How do you hold on to a site that offers both the polar backbone of a strand and a spread of greasy side chains? Backbone groups need hydrogen-bond partners in the right geometry, while nonpolar surfaces need a matching shape. That is the problem posed by our target, a 4-hydroxybenzoyl-CoA thioesterase from the Chryseobacterium group. Every structure and binding effect here is predicted by computation, and none is measured.

The target's sequence is: MKFIKEQRIRFEHCDPAGIVFYPRYFEMLNGLMEDFFREVLDYPFENMHQDSGIPTVDIKTQFKSPAKLGDTISKSMYISKLGKTSCTYQYVFSLGDKTVLEGEGTIVFVSFENGGIQPKDWDKLRSKMEDYLAG

We start from this 90-residue minibinder: GRRRFDSFDDLQDFLRDFARDFGDDDDYTFSIEIRNFIDFLGGNGFRFTRTLKFTRTPNGEEEVVEVEFVSYFDDDDEDFDREIFEFFLR

Modelled complex:
């Protein structure tokens, strides 16, 4: 299954020529992941960040075509690998039939208890995450 | 090659020029790779390392720029590279 959200491209996302400045896409990607945790996993960041987190350890993105002020893009993701404490996801941002960007990211579930950062098992989140695991 | 930048604005200006013509040329590719490492230091701190690798192919030849950010955190210094640290913690 894929998780899909729409994103309107606003003035704040753009350079003076009205083209999305690339760091804004990573902010949009972070928002897509936040929405996934809230809406699919019932585990919003405001609850998670009390004692845990999902830091990103790797992102690889290829940019295919620009998006412009006023566009509405589709942001989609699915899970390509689900480890005991890690998750690799694939994402595509699209404008109609055009691919704006595509890539993959890897996050690690961690606890901040005990004065450090420790890996944390997905545990009961895993079954819902498996609904989005491809292959 | 590896490059150093003295400010975030200088880095953004460089990267804006680096990515300029993607989408205008069928043979032009632009990609970004980000890797984050955290190392616990003995005692009361940790080191956060972020590597960004930017790749483009103007005229069919690959050009690569790699940027590394290193931040040190201890119990008493919460403002150091906060924006980079917050991105890592999301």

Its first strand pairs with a target strand, with a helix on either side. Each step changes only the binder and is compared with the current lead, the best design so far.

We begin with Phe22 to Pro, in a binder loop where the ring lies against the target's Phe63, Lys64, Ser65 and Pro66. The modelled interaction is about the same, so the starting design stays. Proline reaches only Pro66, but a new salt bridge from binder Arg20 to target Asp15 may compensate.

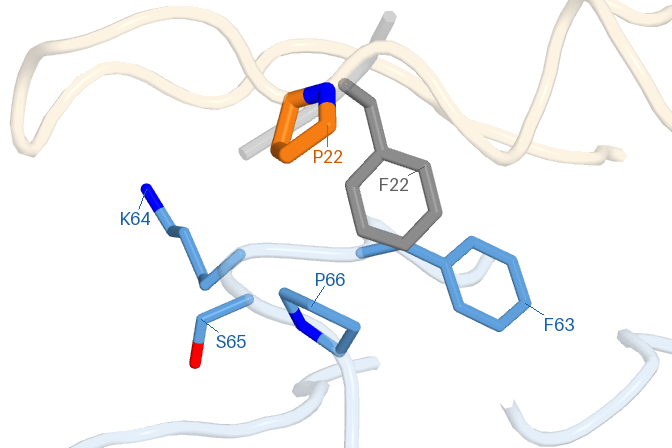
Phe22 to Pro beside target Phe63 to Pro66, with the old side chain gray, the new one orange and target residues blue. Each close-up shows one of several predicted models, with close polar atoms joined by dashes; the discussion ignores those that don't recur across predictions.

Next comes Asp75 to Thr, at a loop position with no lasting target contact. The calculation favors it, and it becomes the current lead. Threonine just grazes the target's Gly115, and binder Arg35 loses its salt bridge to target Asp58. These contacts do not explain the gain.

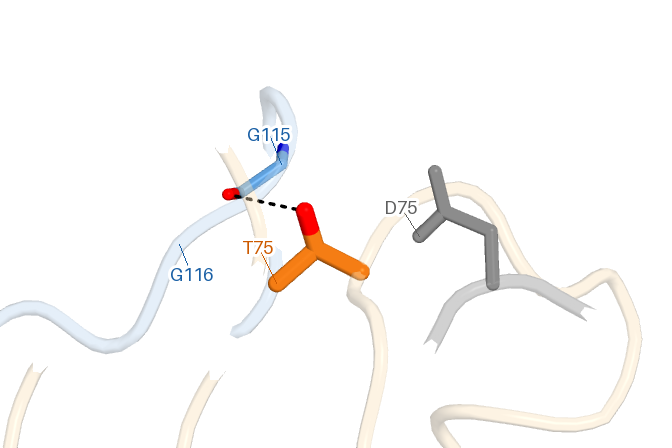
Asp75 to Thr near target Gly115 and Gly116, with the old binder laid onto the new pose.

Phe48 to Ala removes a ring on the binder's second strand that rests on target Ile117. Predicted binding hardly moves, and we keep the current lead. Alanine has no steady partner, while small contacts appear elsewhere, so this ring seems dispensable.

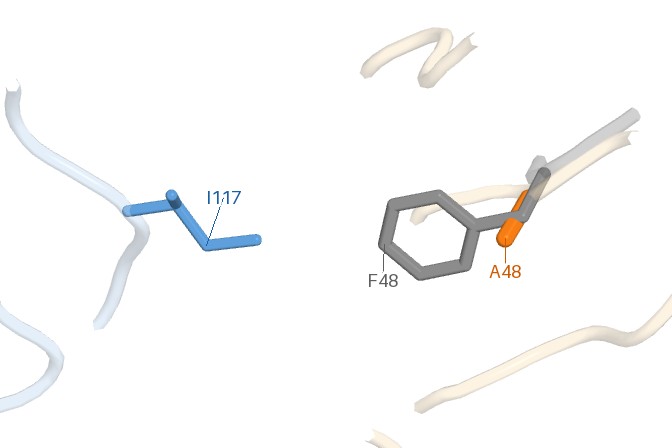
Phe48 to Ala near target Ile117.

In the binder's second helix, Phe88 leans on target Pro55, and we try Phe88 to Leu. The calculation is indifferent, so phenylalanine stays. Leucine loses the contact, which suggests that it contributes little at this stage.

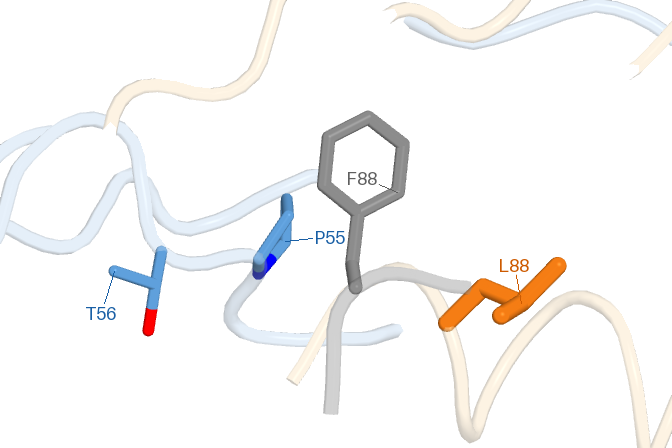
Phe88 to Leu beside target Pro55 and Thr56.

Now we combine Phe30 to Met with Phe88 to Ala. Binder Phe30, on the first strand, meets target Phe63 through both backbone and side chain, while Phe88 touches target Pro55. This is a poorer predicted binder, and we drop it. Methionine retains the Phe63 contacts, alanine loses Pro55, and the pose shifts. Either change could be responsible.

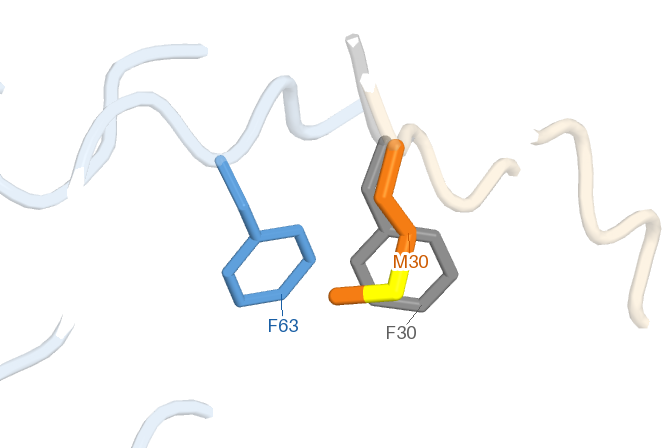
Phe30 to Met against target Phe63.

What about Ile32 to Trp? This first-strand isoleucine sits among the target's Tyr22, Phe26 and Phe63, and its backbone hydrogen-bonds to Thr61. The modelled interaction gets weaker, and isoleucine stays. The variant cannot be placed reliably on the target, probably because the indole is too large for the space between those rings.

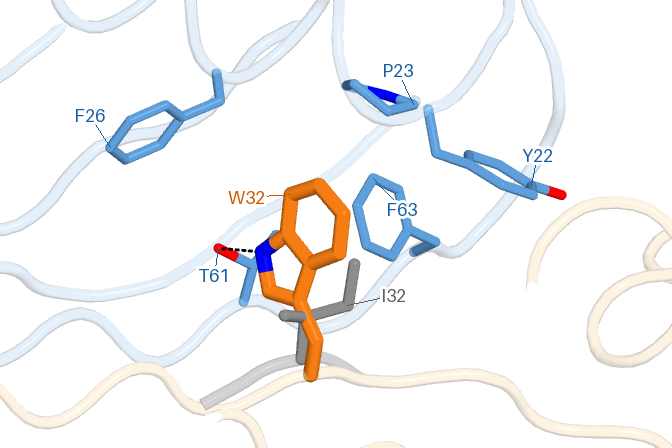
Ile32 to Trp among target Tyr22, Phe26, Thr61 and Phe63.

Its neighbor takes the change Glu33 to Val. The glutamate lies along target Lys60, close to the like charge of Asp58. Predicted binding is essentially unchanged, and we move on without it. Valine still touches Lys60, and binder Arg35 regains its bridge to Asp58 but also approaches the positive Lys60. The charge effects may roughly cancel.

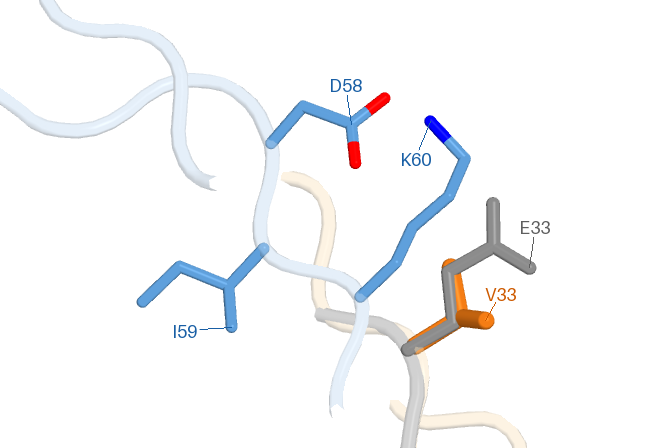
Glu33 to Val beside target Asp58, Ile59 and Lys60.

Further along, we try Asn36 to Phe. The asparagine hydrogen-bonds to the backbone of target Thr56, and its own backbone pairs with Val57. The calculation strongly disfavors this change, so we discard it. No dependable pose emerges. A phenyl ring cannot replace the amide's hydrogen bond, and its bulk may also disrupt the strand pairing.

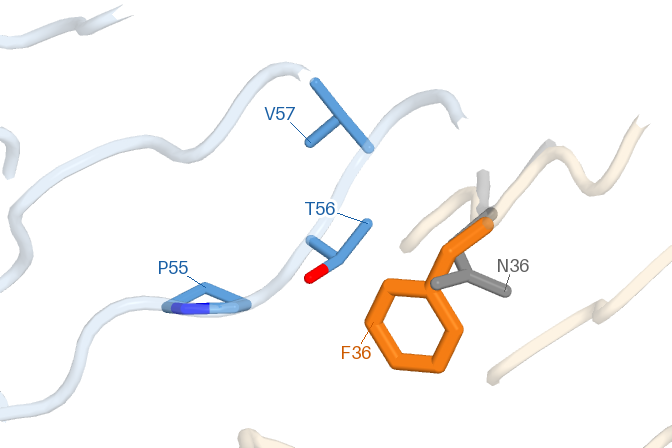
Asn36 to Phe near target Pro55, Thr56 and Val57.

We return to the binder loop lying on target Phe63 through Pro66, with Phe22 to Tyr. The modelled interaction gets stronger, and this is now the current lead. Tyrosine touches the same residues, while binder Leu15 loses contact with target Tyr22. The hydroxyl may suit a partly exposed edge, but the contacts offer no clear reason.

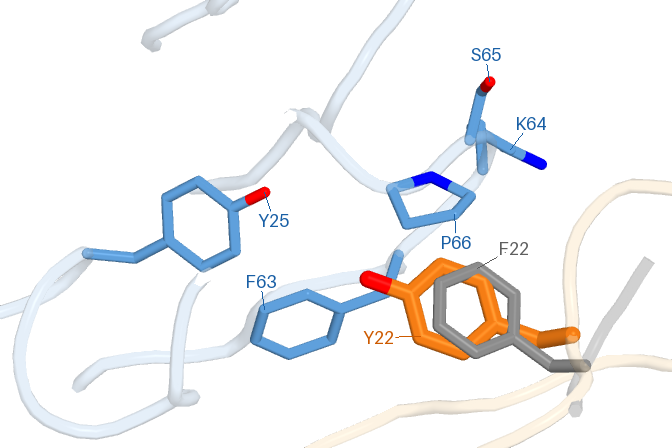
Phe22 to Tyr beside target Tyr25 and Phe63 to Pro66.

Ile32 to Met puts a flexible chain where isoleucine meets the target's Tyr22, Phe26 and Phe63. The result is a poorer predicted binder, which we set aside. Methionine keeps the backbone bond to Thr61 but reaches only Phe26 among the rings, and binder Ile34 loses its own contact with Phe26. A compact, branched side chain probably fits better.

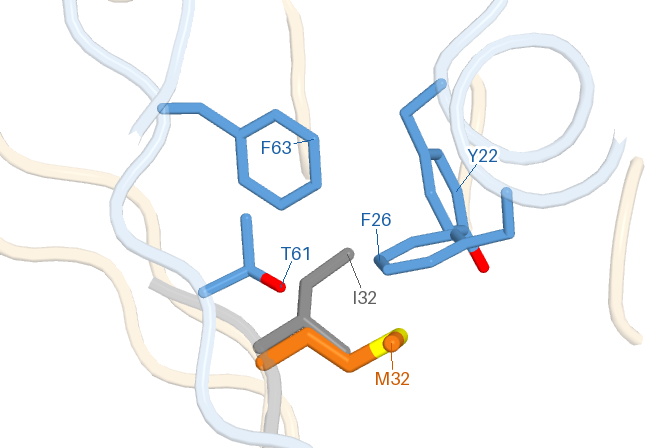
Ile32 to Met among target Tyr22, Phe26, Thr61 and Phe63.

On the binder's first helix, Arg16 rests against target Phe21, and the step is Arg16 to His. The calculation has no real preference, so arginine remains. Histidine keeps Phe21 and adds a hydrogen bond to target Asp15, which may merely replace a bond to water.

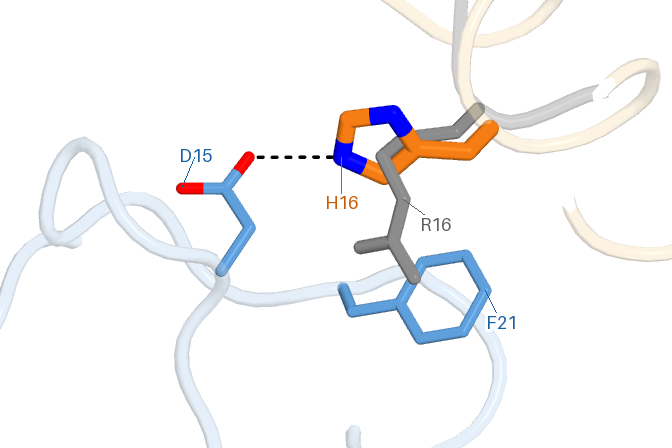
Arg16 to His beside target Asp15 and Phe21.

Then comes Ile38 to Leu, where the binder's first strand only brushes target Ile117. The modelled interaction holds level, and the current lead stands. Leucine is just as peripheral, so the branching probably matters little here.

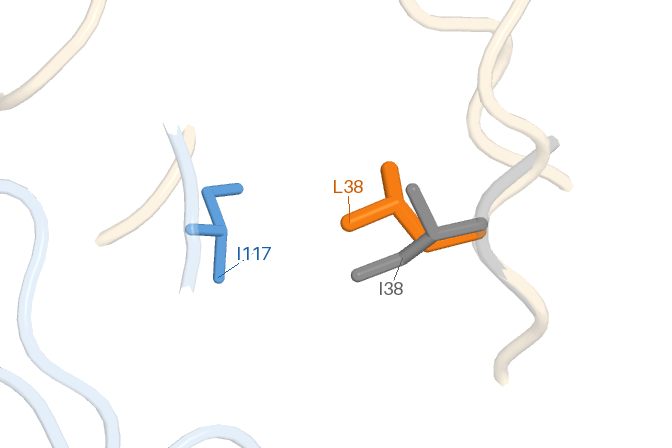
Ile38 to Leu near target Ile117.

The next step combines Gln12 to Glu, Tyr22 to Phe, Ile32 to Val and Gly43 to Asp. Binder Gln12 skims target Phe21 and Tyr22, binder Tyr22 covers target Phe63 through Pro66, Ile32 sits among the target's rings, and Gly43 has no steady partner. The modelled interaction gets much weaker, and none of this is kept. Positions 22 and 32 retain their contacts, Glu12 settles on Phe21, and Asp43 stays free. Undoing the tyrosine or adding negative charge could contribute, but we cannot separate the causes.

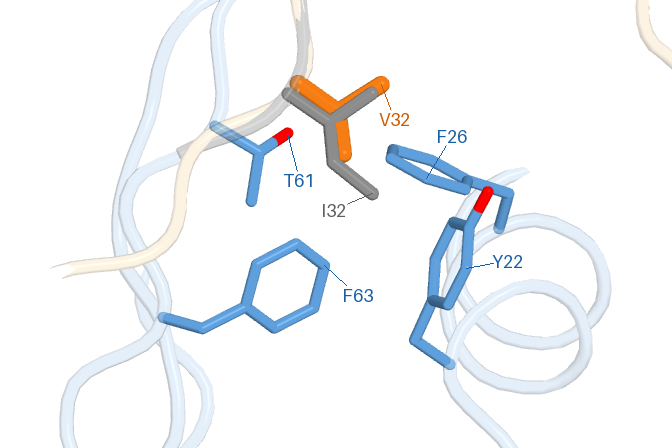
Ile32 to Val, one of the combined changes, among target Tyr22, Phe26, Thr61 and Phe63.

Now we pair Ile32 to Val, in that same aromatic cluster, with Arg90 to Ile at the binder's C-terminus, where the backbone hydrogen-bonds to target Asn30. This is a better predicted binder, and both changes enter the current lead. Valine preserves the old contacts. Ile90 keeps the backbone bond and now nestles against the target's Phe26, Leu29, Asn30 and Ile59. Covering this largely nonpolar patch is a plausible reason, though neither change is tested alone.

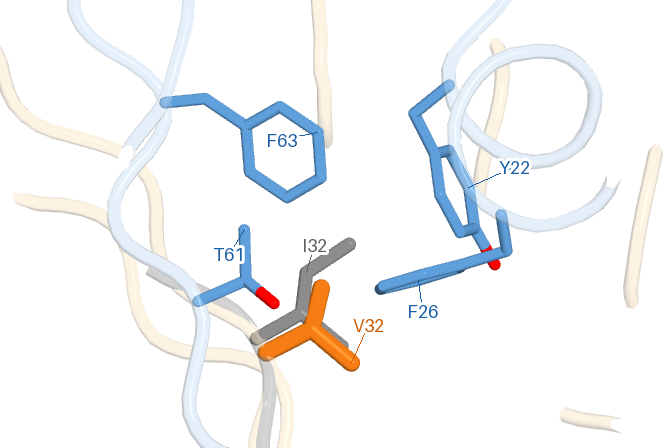
Ile32 to Val, made together with Arg90 to Ile, among target Tyr22, Phe26, Thr61 and Phe63.

Binder Phe30 now touches target Tyr22 as well as Phe63, and we try Phe30 to Thr. Predicted binding falls sharply, so phenylalanine stays. Threonine maintains the backbone bond to Phe63 but reaches neither ring. Strand pairing alone apparently cannot replace that aromatic packing.

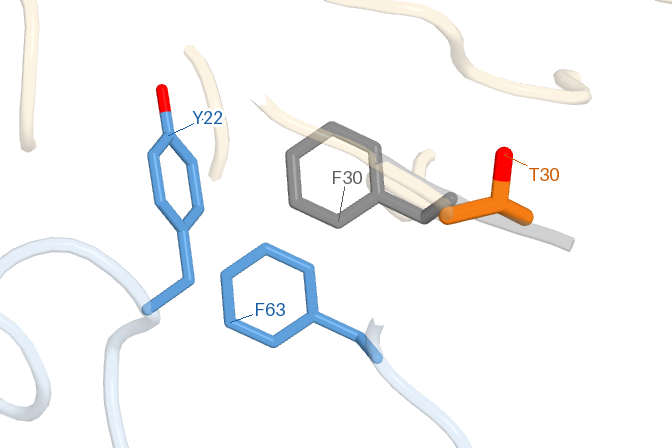
Phe30 to Thr near target Tyr22 and Phe63.

Ala19 to Gly removes a first-helix methyl group that scarcely reaches target Tyr22. The calculation sees little difference, and we retain alanine. Glycine remains marginal. Binder Leu15 gains a backbone hydrogen bond to target Tyr22 while binder Val32 loses touch with that ring, perhaps an even trade.

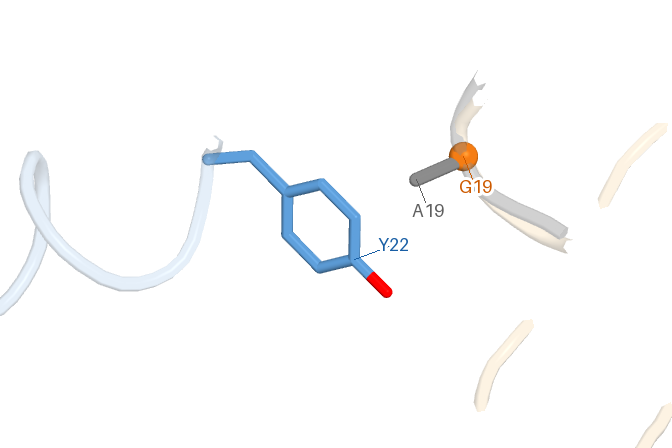
Ala19 to Gly near target Tyr22.

We then make Gln12 to Glu together with Phe30 to Leu. The glutamine lies on target Phe21, and the phenylalanine on target Tyr22 and Phe63. The pair is disfavored by the calculation and is not carried forward. Glutamate only grazes target Phe21 and Arg24, and leucine holds Phe63 but loses Tyr22. Binder contacts with target Gly116 also disappear. The missing ring may matter, but the blame cannot be assigned.

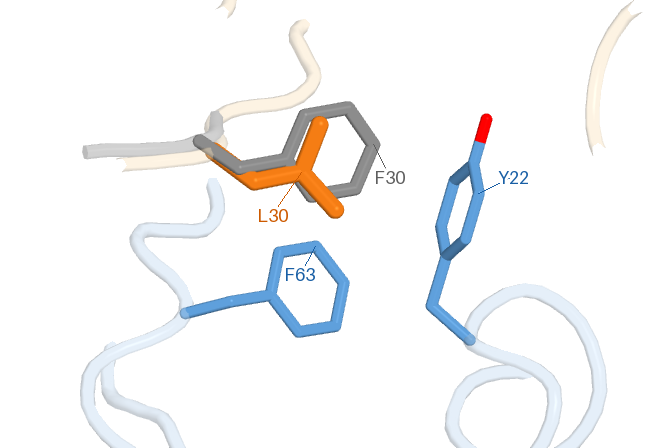
Phe30 to Leu, made together with Gln12 to Glu, near target Tyr22 and Phe63.

Another step brings Phe46 to Leu, Asn59 to Asp, Asp81 to Ile and Phe85 to Leu. Phe46, on the second strand, touches target Ile117, and the loop residue Asn59 has no stable contact. On the second helix, Asp81 brushes target His49, and Phe85 rests on His49 and Phe112. The modelled interaction gets stronger, making this the current lead. Both leucines keep their partners, Asp59 stays free, and Ile81 lands on Phe112. Binder Phe80, Ile84 and Phe88 gain contacts with target Ile117, Phe112 and Val110, respectively. A more continuous hydrophobic helix face is a likely explanation, but the credit belongs to the group.

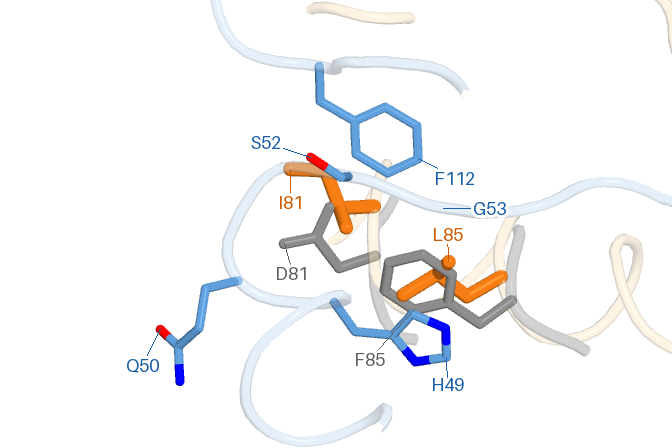
Phe85 to Leu and Asp81 to Ile near target His49, Gln50, Ser52, Gly53 and Phe112.

Back on the first helix, Leu15 to Gln replaces a side chain lying against target Tyr22. We get a poorer predicted binder and keep leucine. Glutamine touches target Phe21 and Tyr22 and hydrogen-bonds to the latter, yet contacts fade elsewhere, including binder Leu46 with target Ile117. The new bond may not repay the cost of shielding an amide from water.

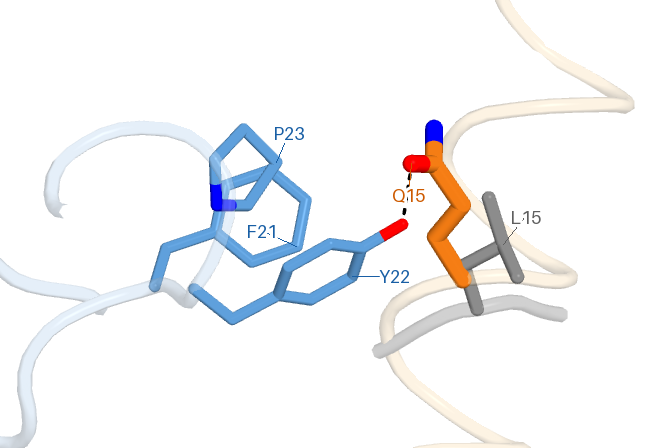
Leu15 to Gln beside target Phe21, Tyr22 and Pro23.

The best design overall carries Phe22 to Tyr, Ile32 to Val, Phe46 to Leu, Asn59 to Asp, Asp75 to Thr, Asp81 to Ile, Phe85 to Leu and Arg90 to Ile. It is a far better predicted binder than the start, with a confidently modelled interface.

Its sequence is: GRRRFDSFDDLQDFLRDFARDYGDDDDYTFSVEIRNFIDFLGGNGLRFTRTLKFTRTPDGEEEVVEVEFVSYFDTDDEDFIREILEFFLI

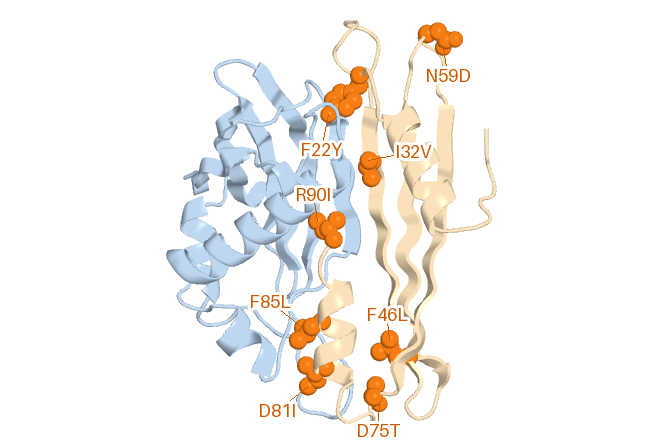
The whole final complex, with the target pale blue, the binder pale orange and side chains that differ from the start as orange spheres.

So what does this target want? The predictions favor a binder strand paired along target Val57 to Phe63, with asparagine at binder position 36 bonding to the Thr56 backbone. Against the target's Tyr22, Phe26 and Phe63, they favor phenylalanine at binder position 30, compact isoleucine or valine at 32, and leucine at 15. Tyrosine at binder position 22 is preferred beside target Pro66, and threonine at 75 helps for unclear reasons.

With evidence only from combined changes, they also favor isoleucine at binder position 90, on target Phe26, Leu29 and Ile59, and aliphatic residues at 81 and 85, on target Phe112. Binder positions 16, 19, 33, 38 and 48 tolerate the substitutions tried. What the predictions warn against is a bulky or long, flexible side chain at binder position 32, a ring in place of the amide at 36, and polar replacements at 30 or 15, where the binder covers the target's aromatic rings.